# Reshaping a Small Binder for Alpha-Ribazole Phosphatase

The target was alpha-ribazole phosphatase from Bacteroidia, and the binder was a 63-residue miniprotein.

Target sequence: MKLYLVRHTRVDMPSGICYGQTDVPLAASFETESESVRSRLSKIQFDAVFCSPLSRCIKLGSFLAYQFQLDDRLKELNFGEWEGRTWDTIFESETGQKWFGDYLNEACPNGESYQQMLYRVENFIADLPETDGNILVITHAGVIRAFRVLLKNWPVKKAFDKPVAYGQITIIEKR

Starting binder sequence: MGKIRQHFGKDEVSYFEGERLLAVVAFNEKTGLLKLTMKSDRKLTDKEKQTLINAAHAQFYFH

Computed backbone of the complex, before any changes:
Amino acid sequence: MKLYLVRHTRVDMPSGICYGQTDVPLAASFETESESVRSRLSKIQFDAVFCSPLSRCIKLGSFLAYQFQLDDRLKELNFGEWEGRTWDTIFESETGQKWFGDYLNEACPNGESYQQMLYRVENFIADLPETDGNILVITHAGVIRAFRVLLKNWPVKKAFDKPVAYGQITIIEKR
Amino acid sequence: MGKIRQHFGKDEVSYFEGERLLAVVAFNEKTGLLKLTMKSDRKLTDKEKQTLINAAHAQFYFH
Repeated sequence: MKLYLVRHTRVDMPSGICYGQTDVPLAASFETESESVRSRLSKIQFDAVFCSPLSRCIKLGSFLAYQFQLDDRLKELNFGEWEGRTWDTIFESETGQKWFGDYLNEACPNGESYQQMLYRVENFIADLPETDGNILVITHAGVIRAFRVLLKNWPVKKAFDKPVAYGQITIIEKR
Repeated sequence: MGKIRQHFGKDEVSYFEGERLLAVVAFNEKTGLLKLTMKSDRKLTDKEKQTLINAAHAQFYFH
């Protein structure tokens, strides 16, 4: 199968605010960016379309006019108690320092570790329908990086060294 | 590591000890890469440098 992984369009958030699973508003460029995504997908037929339930992904899915299935496993990293706080204050906290030392294994307070996110994305991949066709997944940069780790066997460092731009389409073949 | 604080900017994170600028981790929007640049002769261990980079990963890469 071919997986078409699409990152949502630009958000409208103050600089330095932590968010993952918090719903946040989209930038004023939403229609222009979404039309660019529509144009790049327009000649592709999809056997299934999956979407993160976060509003920034649903808005793109609705603009593209796909019938899509919502899946909670496609949400961005859950930062838990850090959601809505500044990264500056998180950096100075004991829990922040612990997580930055080992974000693979340490969970954010009432949130996720990166390993927990990899696990839920792996479970989503295992539940995908068996097809030789195309599957669309509308999701987030952290999740797209997780797909690269899991399906391309990339080291985590390599997955973070590869950009995932707003509205970017990442194609991964799964055989 | 002593009391290091950070300041998040648009495309970079600056790290301070008191008022002294120790290091900057810059985010290049075109390449998507982070770059650590030391701004002081205060020595940081490789582990300390990696912690600053990991903090910047969280701030720029999980959205």

The site on the target mixed greasy and charged residues. W87, F91, W99, F100 and F160 offered aromatic surface, while D88, E92 and D161 carried negative charge and R145 and K157 positive charge. Loop residues such as S15, G16 and Y19 lined another edge. The binder met this site with its first strand (positions 5 to 8), its helix (positions 51 to 61) and the two loop residues that end its chain, F62 and H63.

The structures and binding effects described here were computed, not measured; plausible as they may be, they remain predictions. Each step tested a pair of swaps on the parent, the best-ranked design up to that point.

## 1. Positions 61 and 63

The swaps were Y to F at position 61, at the end of the helix, and H to R at position 63, the last residue. The calculation called the pair harmless, with rank about unchanged. F61 kept Y61's place against target R145 and F160, including the backbone hydrogen bond to R145. R63 lost H63's hydrogen bond to target Y19 but still lay against that ring. The hydroxyl of Y61 was probably not essential.

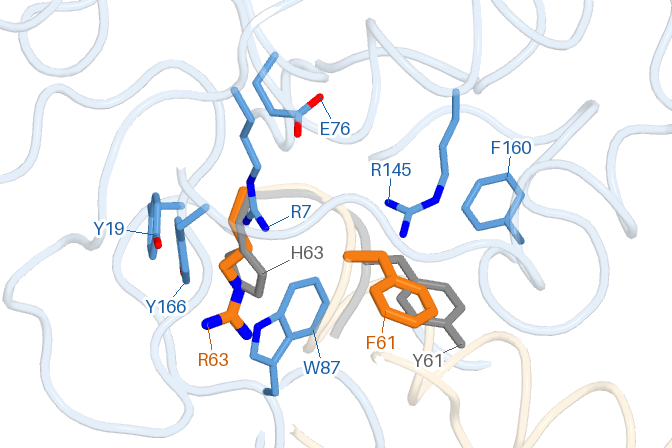
Y to F at position 61 and H to R at position 63, with the old side chains gray, the new ones orange, and target residues including Y19, R145 and F160 blue. The close-ups each come from a single predicted structure, whose polar contacts are dashed; only those that persist from model to model count as bonds in the text.

## 2. Positions 4 and 62

Next came I to A at position 4, in the loop before the first strand, and F to E at position 62. The new design ranked far worse than the parent. A4 all but lost I4's contact with target F91. F62 had nestled among target E76, L77, F79, Y114, G142 and F160; E62 paired with R145 but put its negative charge near that of E76. Lost greasy contact and this repulsion may both have hurt, and the swaps were not separated.

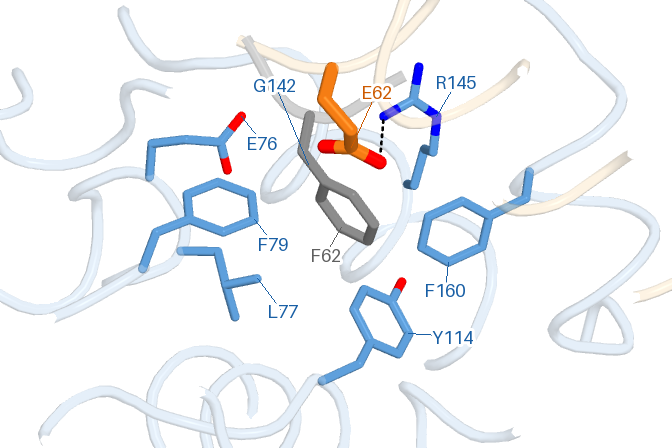
F to E at position 62, near target E76, F79, R145 and F160.

## 3. Positions 5 and 58

R to E at position 5, on the first strand, was joined by A to N at position 58, on the helix. Predicted affinity decreased by a large margin. In the parent, R5 lay against target E92 and A58 against W87 and W99. The model could not place the new design reliably, so its contacts could not be read. E5 would have faced E92 with like charge, which is a possible reason, but N58 may have contributed.

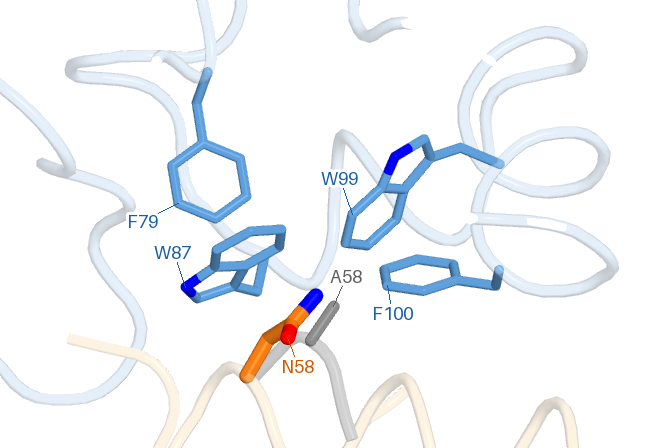
A to N at position 58, near target W87, W99 and F100.

## 4. Positions 55 and 62

The parent then received A to G at position 55, on the helix, and F to A at position 62. This was a poorer predicted binder. G55 lost most of A55's contact with target F91 and F100, and A62 kept only F79 from F62's wide set of neighbors. Both swaps removed greasy surface, which probably explains the drop, though not how it was shared.

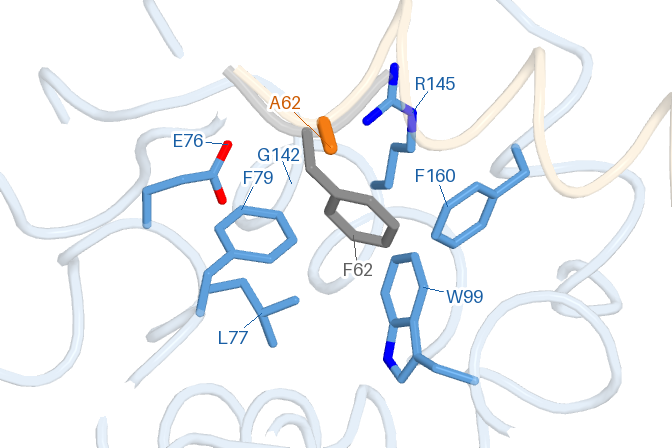
F to A at position 62, near target F79, W99, R145 and F160.

## 5. Positions 54 and 61

Here N became I at position 54, on the helix, and Y became W at position 61. Rank hardly moved, so the parent stayed. N54's side chain had hydrogen-bonded to the backbone of target F100; I54 gave that up but still touched F100 and Y103. W61 kept its backbone hydrogen bond to R145 while losing contact with F160. Greasy contact at 54 may have made up for the missing hydrogen bond.

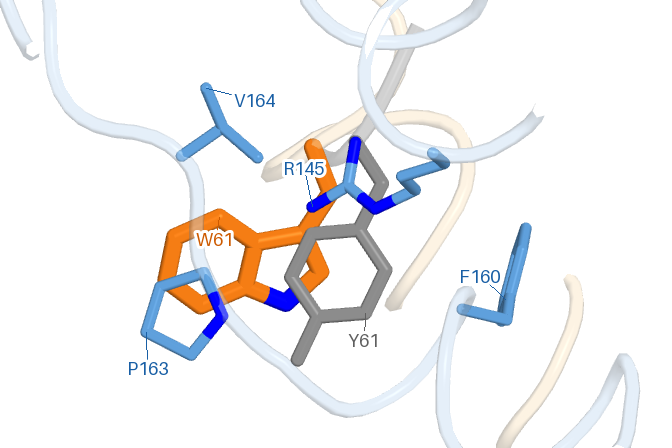
Y to W at position 61, near target R145, F160 and P163.

## 6. Positions 59 and 61

W returned at position 61, this time with Q to E at position 59, near the end of the helix. The calculation disfavored the pair. Yet E59 kept Q59's contact with target W87, and added S15 and a hydrogen bond to the backbone of G16, while W61 gained one to the backbone of F160. The contacts at these positions therefore did not explain the loss. Since W61 had been harmless with a different partner, suspicion falls on E59.

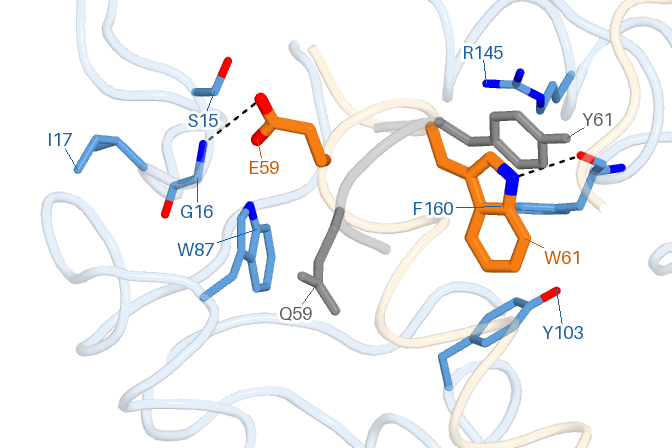
Q to E at position 59 and Y to W at position 61, near target S15, G16, W87, R145 and F160.

## 7. Positions 33 and 63

L to K at position 33, on the fourth strand, was tried with H to R at position 63. The pair was predicted to be harmless, and the parent was kept. L33 had touched target D161; K33, despite its opposite charge, found no lasting partner. R63 stayed against Y19 and turned its backbone hydrogen bond from E76 to R7. Position 33 probably lay too near the edge of the interface to matter much.

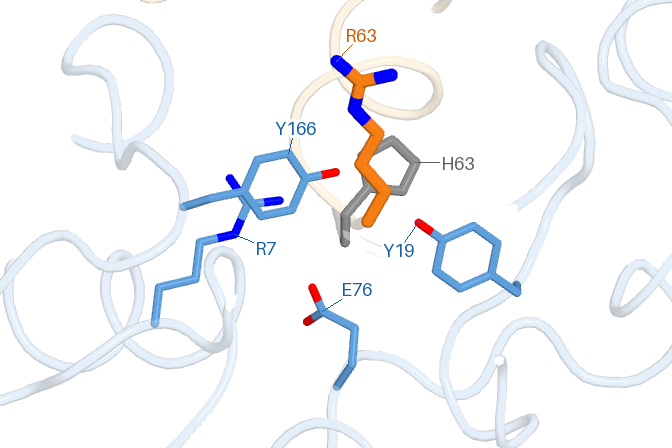
H to R at position 63, near target R7, Y19 and E76.

## 8. Positions 54 and 59

The helix changed twice: N to L at position 54 and Q to S at position 59. The result ranked better and became the new parent. L54 lost the hydrogen bond to target F100 but kept its contacts with F100 and Y103 and added F160. S59 touched W87 only lightly, where Q59 had leaned on it. More greasy contact at 54 may have helped, but the smaller side chain at 59 could have mattered too.

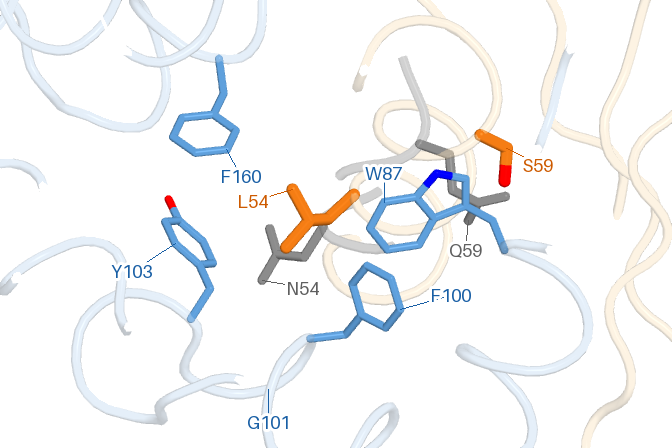
N to L at position 54 and Q to S at position 59, near target W87, F100, Y103 and F160.

## 9. Positions 6 and 54

From this parent, Q went to Y at position 6, on the first strand, and L to V at position 54. The pair was predicted to be strongly harmful. Q6 had hydrogen-bonded to target D88 and touched F91; Y6 kept only F91. V54 lost F160. The binder also settled differently, with I4 leaving F91 and R5 leaving E92. The bulkier ring at position 6 may have disturbed the strand, though V54 was changed as well.

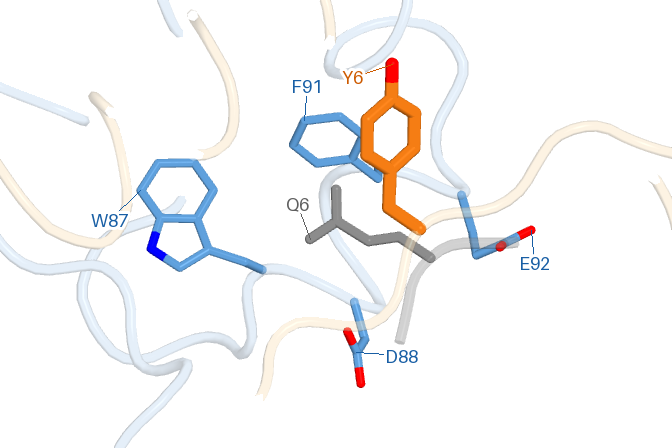
Q to Y at position 6, near target D88, F91 and E92.

## 10. Positions 5 and 8

Two strand swaps followed, R to F at position 5 and F to Y at position 8. Predicted affinity fell sharply. Even so, F5 still touched target E92, and Y8 kept F8's contacts with S15 and G16 and its backbone hydrogen bond to D88. The one listed loss was Q6's backbone hydrogen bond to E92. That seems too little to explain so large a drop, so the cause stayed open.

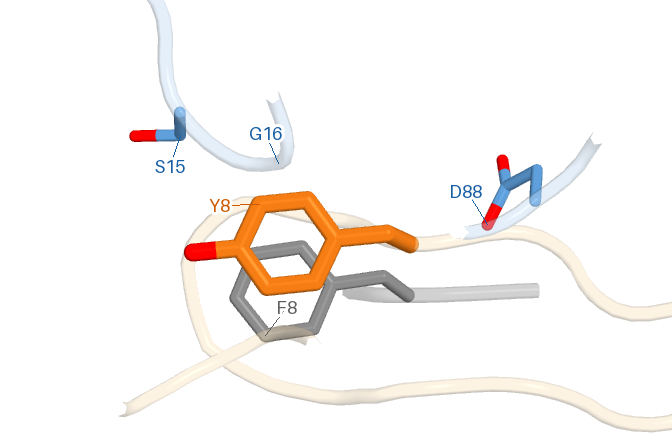
F to Y at position 8, near target S15, G16 and D88.

## 11. Positions 6 and 62

Q to N at position 6 was combined with F to H at position 62. This was a much poorer predicted binder. In the parent, Q6 held target D88 and F62 sat among W87, W99, R145 and F160. No reliable placement came out of the model, so the new contacts were unknown. N is shorter than Q, and H is more polar than F; either difference could have counted.

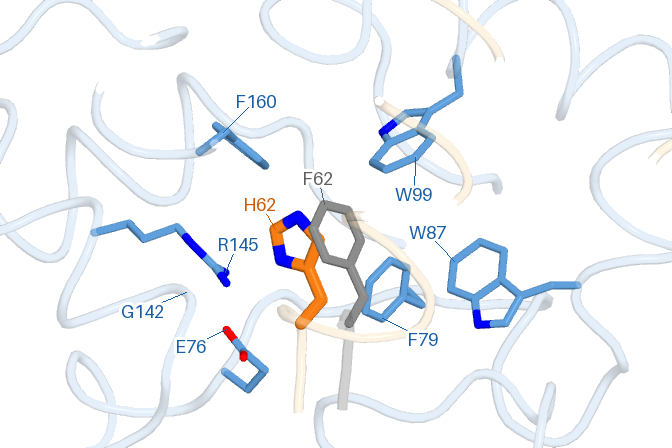
F to H at position 62, near target W87, W99, R145 and F160.

## 12. Positions 5 and 6

R to W at position 5 and Q to R at position 6 were made together. The calculation strongly disfavored them. R5 had rested against target E92, and Q6 had bonded to D88. R6 might have been expected to attract negatively charged D88, but the model could not settle the binder on the site. Opposite charge alone evidently did not rescue the design, and the contacts could not say why.

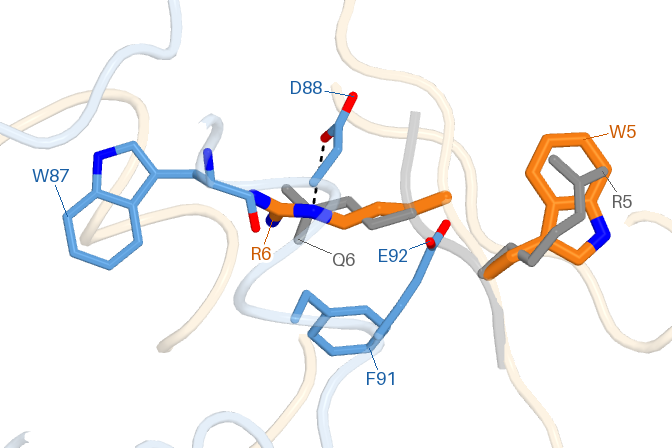
R to W at position 5 and Q to R at position 6, near target D88, F91 and E92.

## 13. Positions 54 and 63

L went back to N at position 54, and H became Q at position 63. The design ranked better and replaced the parent. N54 recovered its hydrogen bond to the backbone of target F100 but lost F160. H63 had only touched Y19; the side chain of Q63 hydrogen-bonded to the backbone of I17, Y19 and G20. The added polar contacts may have helped, but the swaps were not tested apart.

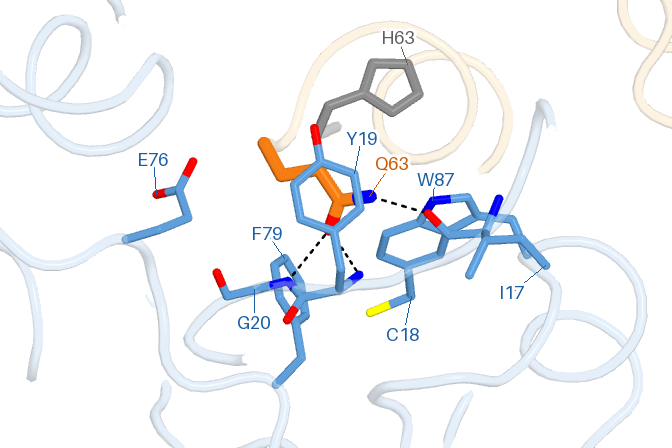
H to Q at position 63, near target I17, C18, Y19, G20 and E76.

## 14. Positions 59 and 61

At the end of the helix, S became R at position 59 and Y became A at position 61. A large drop in predicted affinity followed. R59 stayed against target W87 and gained a hydrogen bond to S15. A61, however, gave up Y61's contact with P163 and its backbone hydrogen bond to R145. Losing the large aromatic side chain is a likely cause, since F and W had been harmless there, but R59 cannot be cleared.

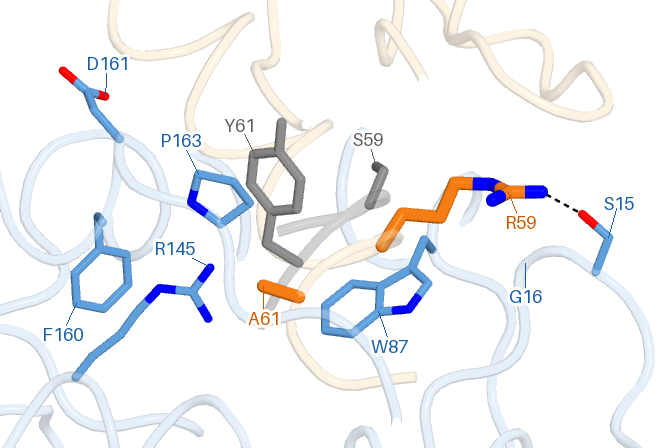
S to R at position 59 and Y to A at position 61, near target S15, W87, R145 and P163.

## 15. Positions 51 and 63

T to I at position 51, where the helix meets the target, was paired with Q to A at position 63. The pair was favored by the calculation and became the new parent. I51 kept T51's contact with target F100 and added G101. A63 lost all of Q63's side-chain hydrogen bonds, keeping Y19 and a backbone bond to R7. Those hydrogen bonds were evidently not indispensable, and the greasier I51 may have more than repaid them.

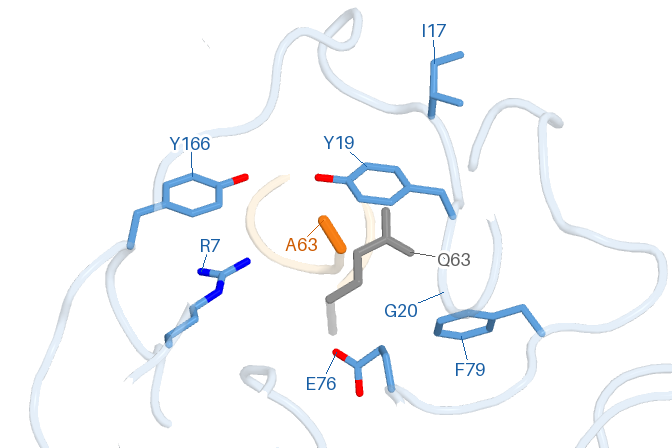
Q to A at position 63, near target R7, I17, Y19 and G20.

## 16. Positions 55 and 57

A to G at position 55 came back, now with H to F at position 57, also on the helix. The design ranked far worse. G55 again lost most of its contact with target F91 and F100. H57's side chain had hydrogen-bonded to the backbone of F160; F57 still touched F160 and D161 and reached R145, but could not make that bond. Both losses probably counted.

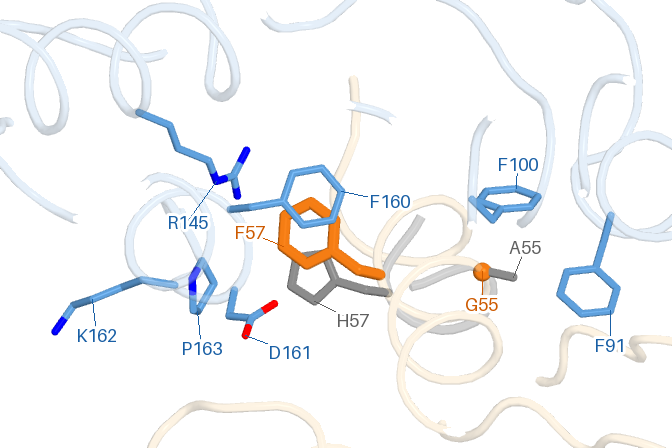
A to G at position 55 and H to F at position 57, near target F91, F100, F160 and D161.

## 17. Positions 5 and 33

R to Q at position 5 was tested with L to F at position 33. The outcome was level with the parent, which stayed in place. Q5 touched target E92 as R5 had, and F33, like L33, only grazed D161. A polar, uncharged side chain seemed sufficient beside E92.

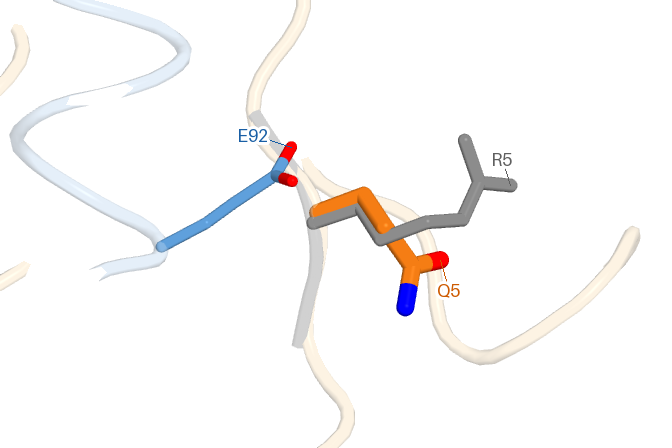
R to Q at position 5, near target E92.

## 18. Positions 1 and 57

M to L at position 1, the start of the chain, accompanied a second trial of H to F at position 57. The pair was predicted to be harmful, by a plain margin. L1 grazed target Q97 as M1 had, so it probably mattered little. F57 touched R145, F160, D161 and K162 but again lost H57's hydrogen bond to the backbone of F160, the likelier cost.

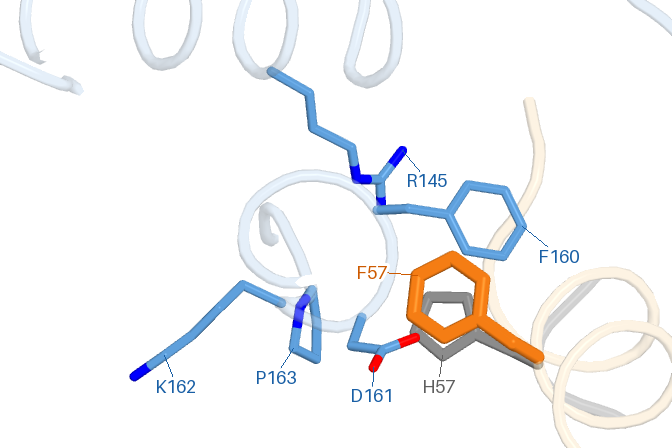
H to F at position 57, near target R145, F160, D161 and K162.

## 19. Positions 6 and 8

Last, Q to Y at position 6 joined F to M at position 8. Predicted affinity decreased greatly. Y6 kept target F91 but lost the hydrogen bond to D88. M8 held G16 and the backbone bond to D88, and exchanged S15 for W87. The binder shifted as it had with the earlier Y6, and I4, R5 and Y15 lost their contacts. Y6 is the likelier cause, though M8 may have added to it.

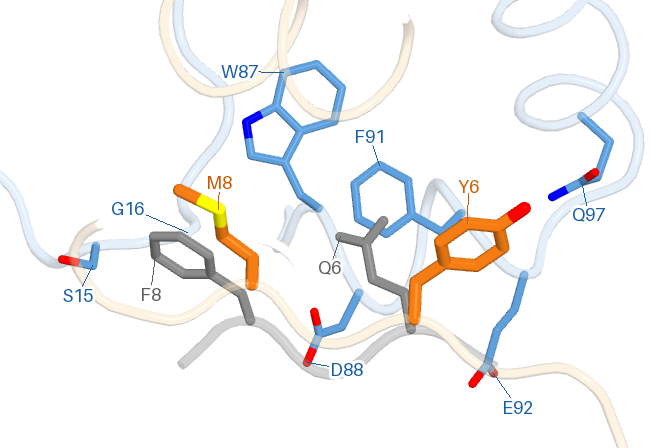
Q to Y at position 6 and F to M at position 8, near target S15, W87, D88, F91 and E92.

## What this target wants from a binder

The best design was the parent from step 15, which differed from the start by T to I at position 51, Q to S at position 59 and H to A at position 63. It was predicted to bind far better than the start.

Final binder sequence: MGKIRQHFGKDEVSYFEGERLLAVVAFNEKTGLLKLTMKSDRKLTDKEKQILINAAHASFYFA

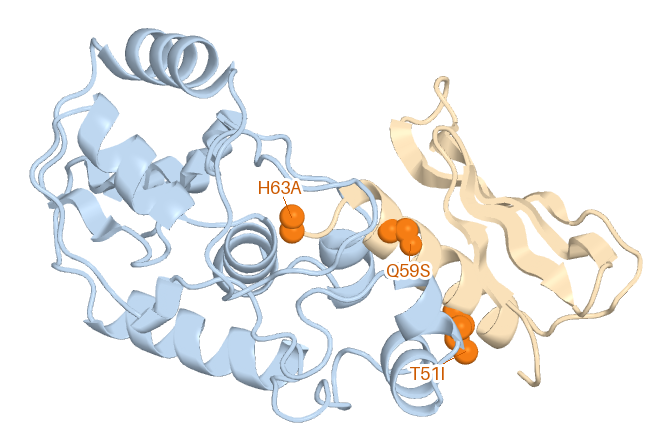
The whole final complex, with the target pale blue, the binder pale orange, and the side chains that differ from the start as orange spheres.

On the first strand, the predictions favor Q at position 6, beside target D88 and F91: Y, N and R all came with large losses, though always alongside another swap. Position 5, next to E92, accepted Q in place of R, while E, F and W appeared only in failing pairs. F is the safest choice at position 8, and I at position 4 suits F91.

On the helix, the predictions favor small, greasy A at position 55 against F91 and F100, and H at position 57 for its hydrogen bond to F160. Position 51 probably gains from a greasy side chain near F100. Position 54 accepted both N and greasy residues. A large aromatic suits position 61. Near W87, S at position 59 is a better guess than E or R, and A at position 58 is best left alone.

At the chain's end, F62 looks important among the target's aromatics, since E, A and H all came with losses. Position 63 is forgiving, as is position 33 at the edge.

Above all, the predictions advise against negative charge near E76 or E92, against trimming the greasy contacts, and against trusting a new hydrogen bond or charge pair to make up for a lost fit.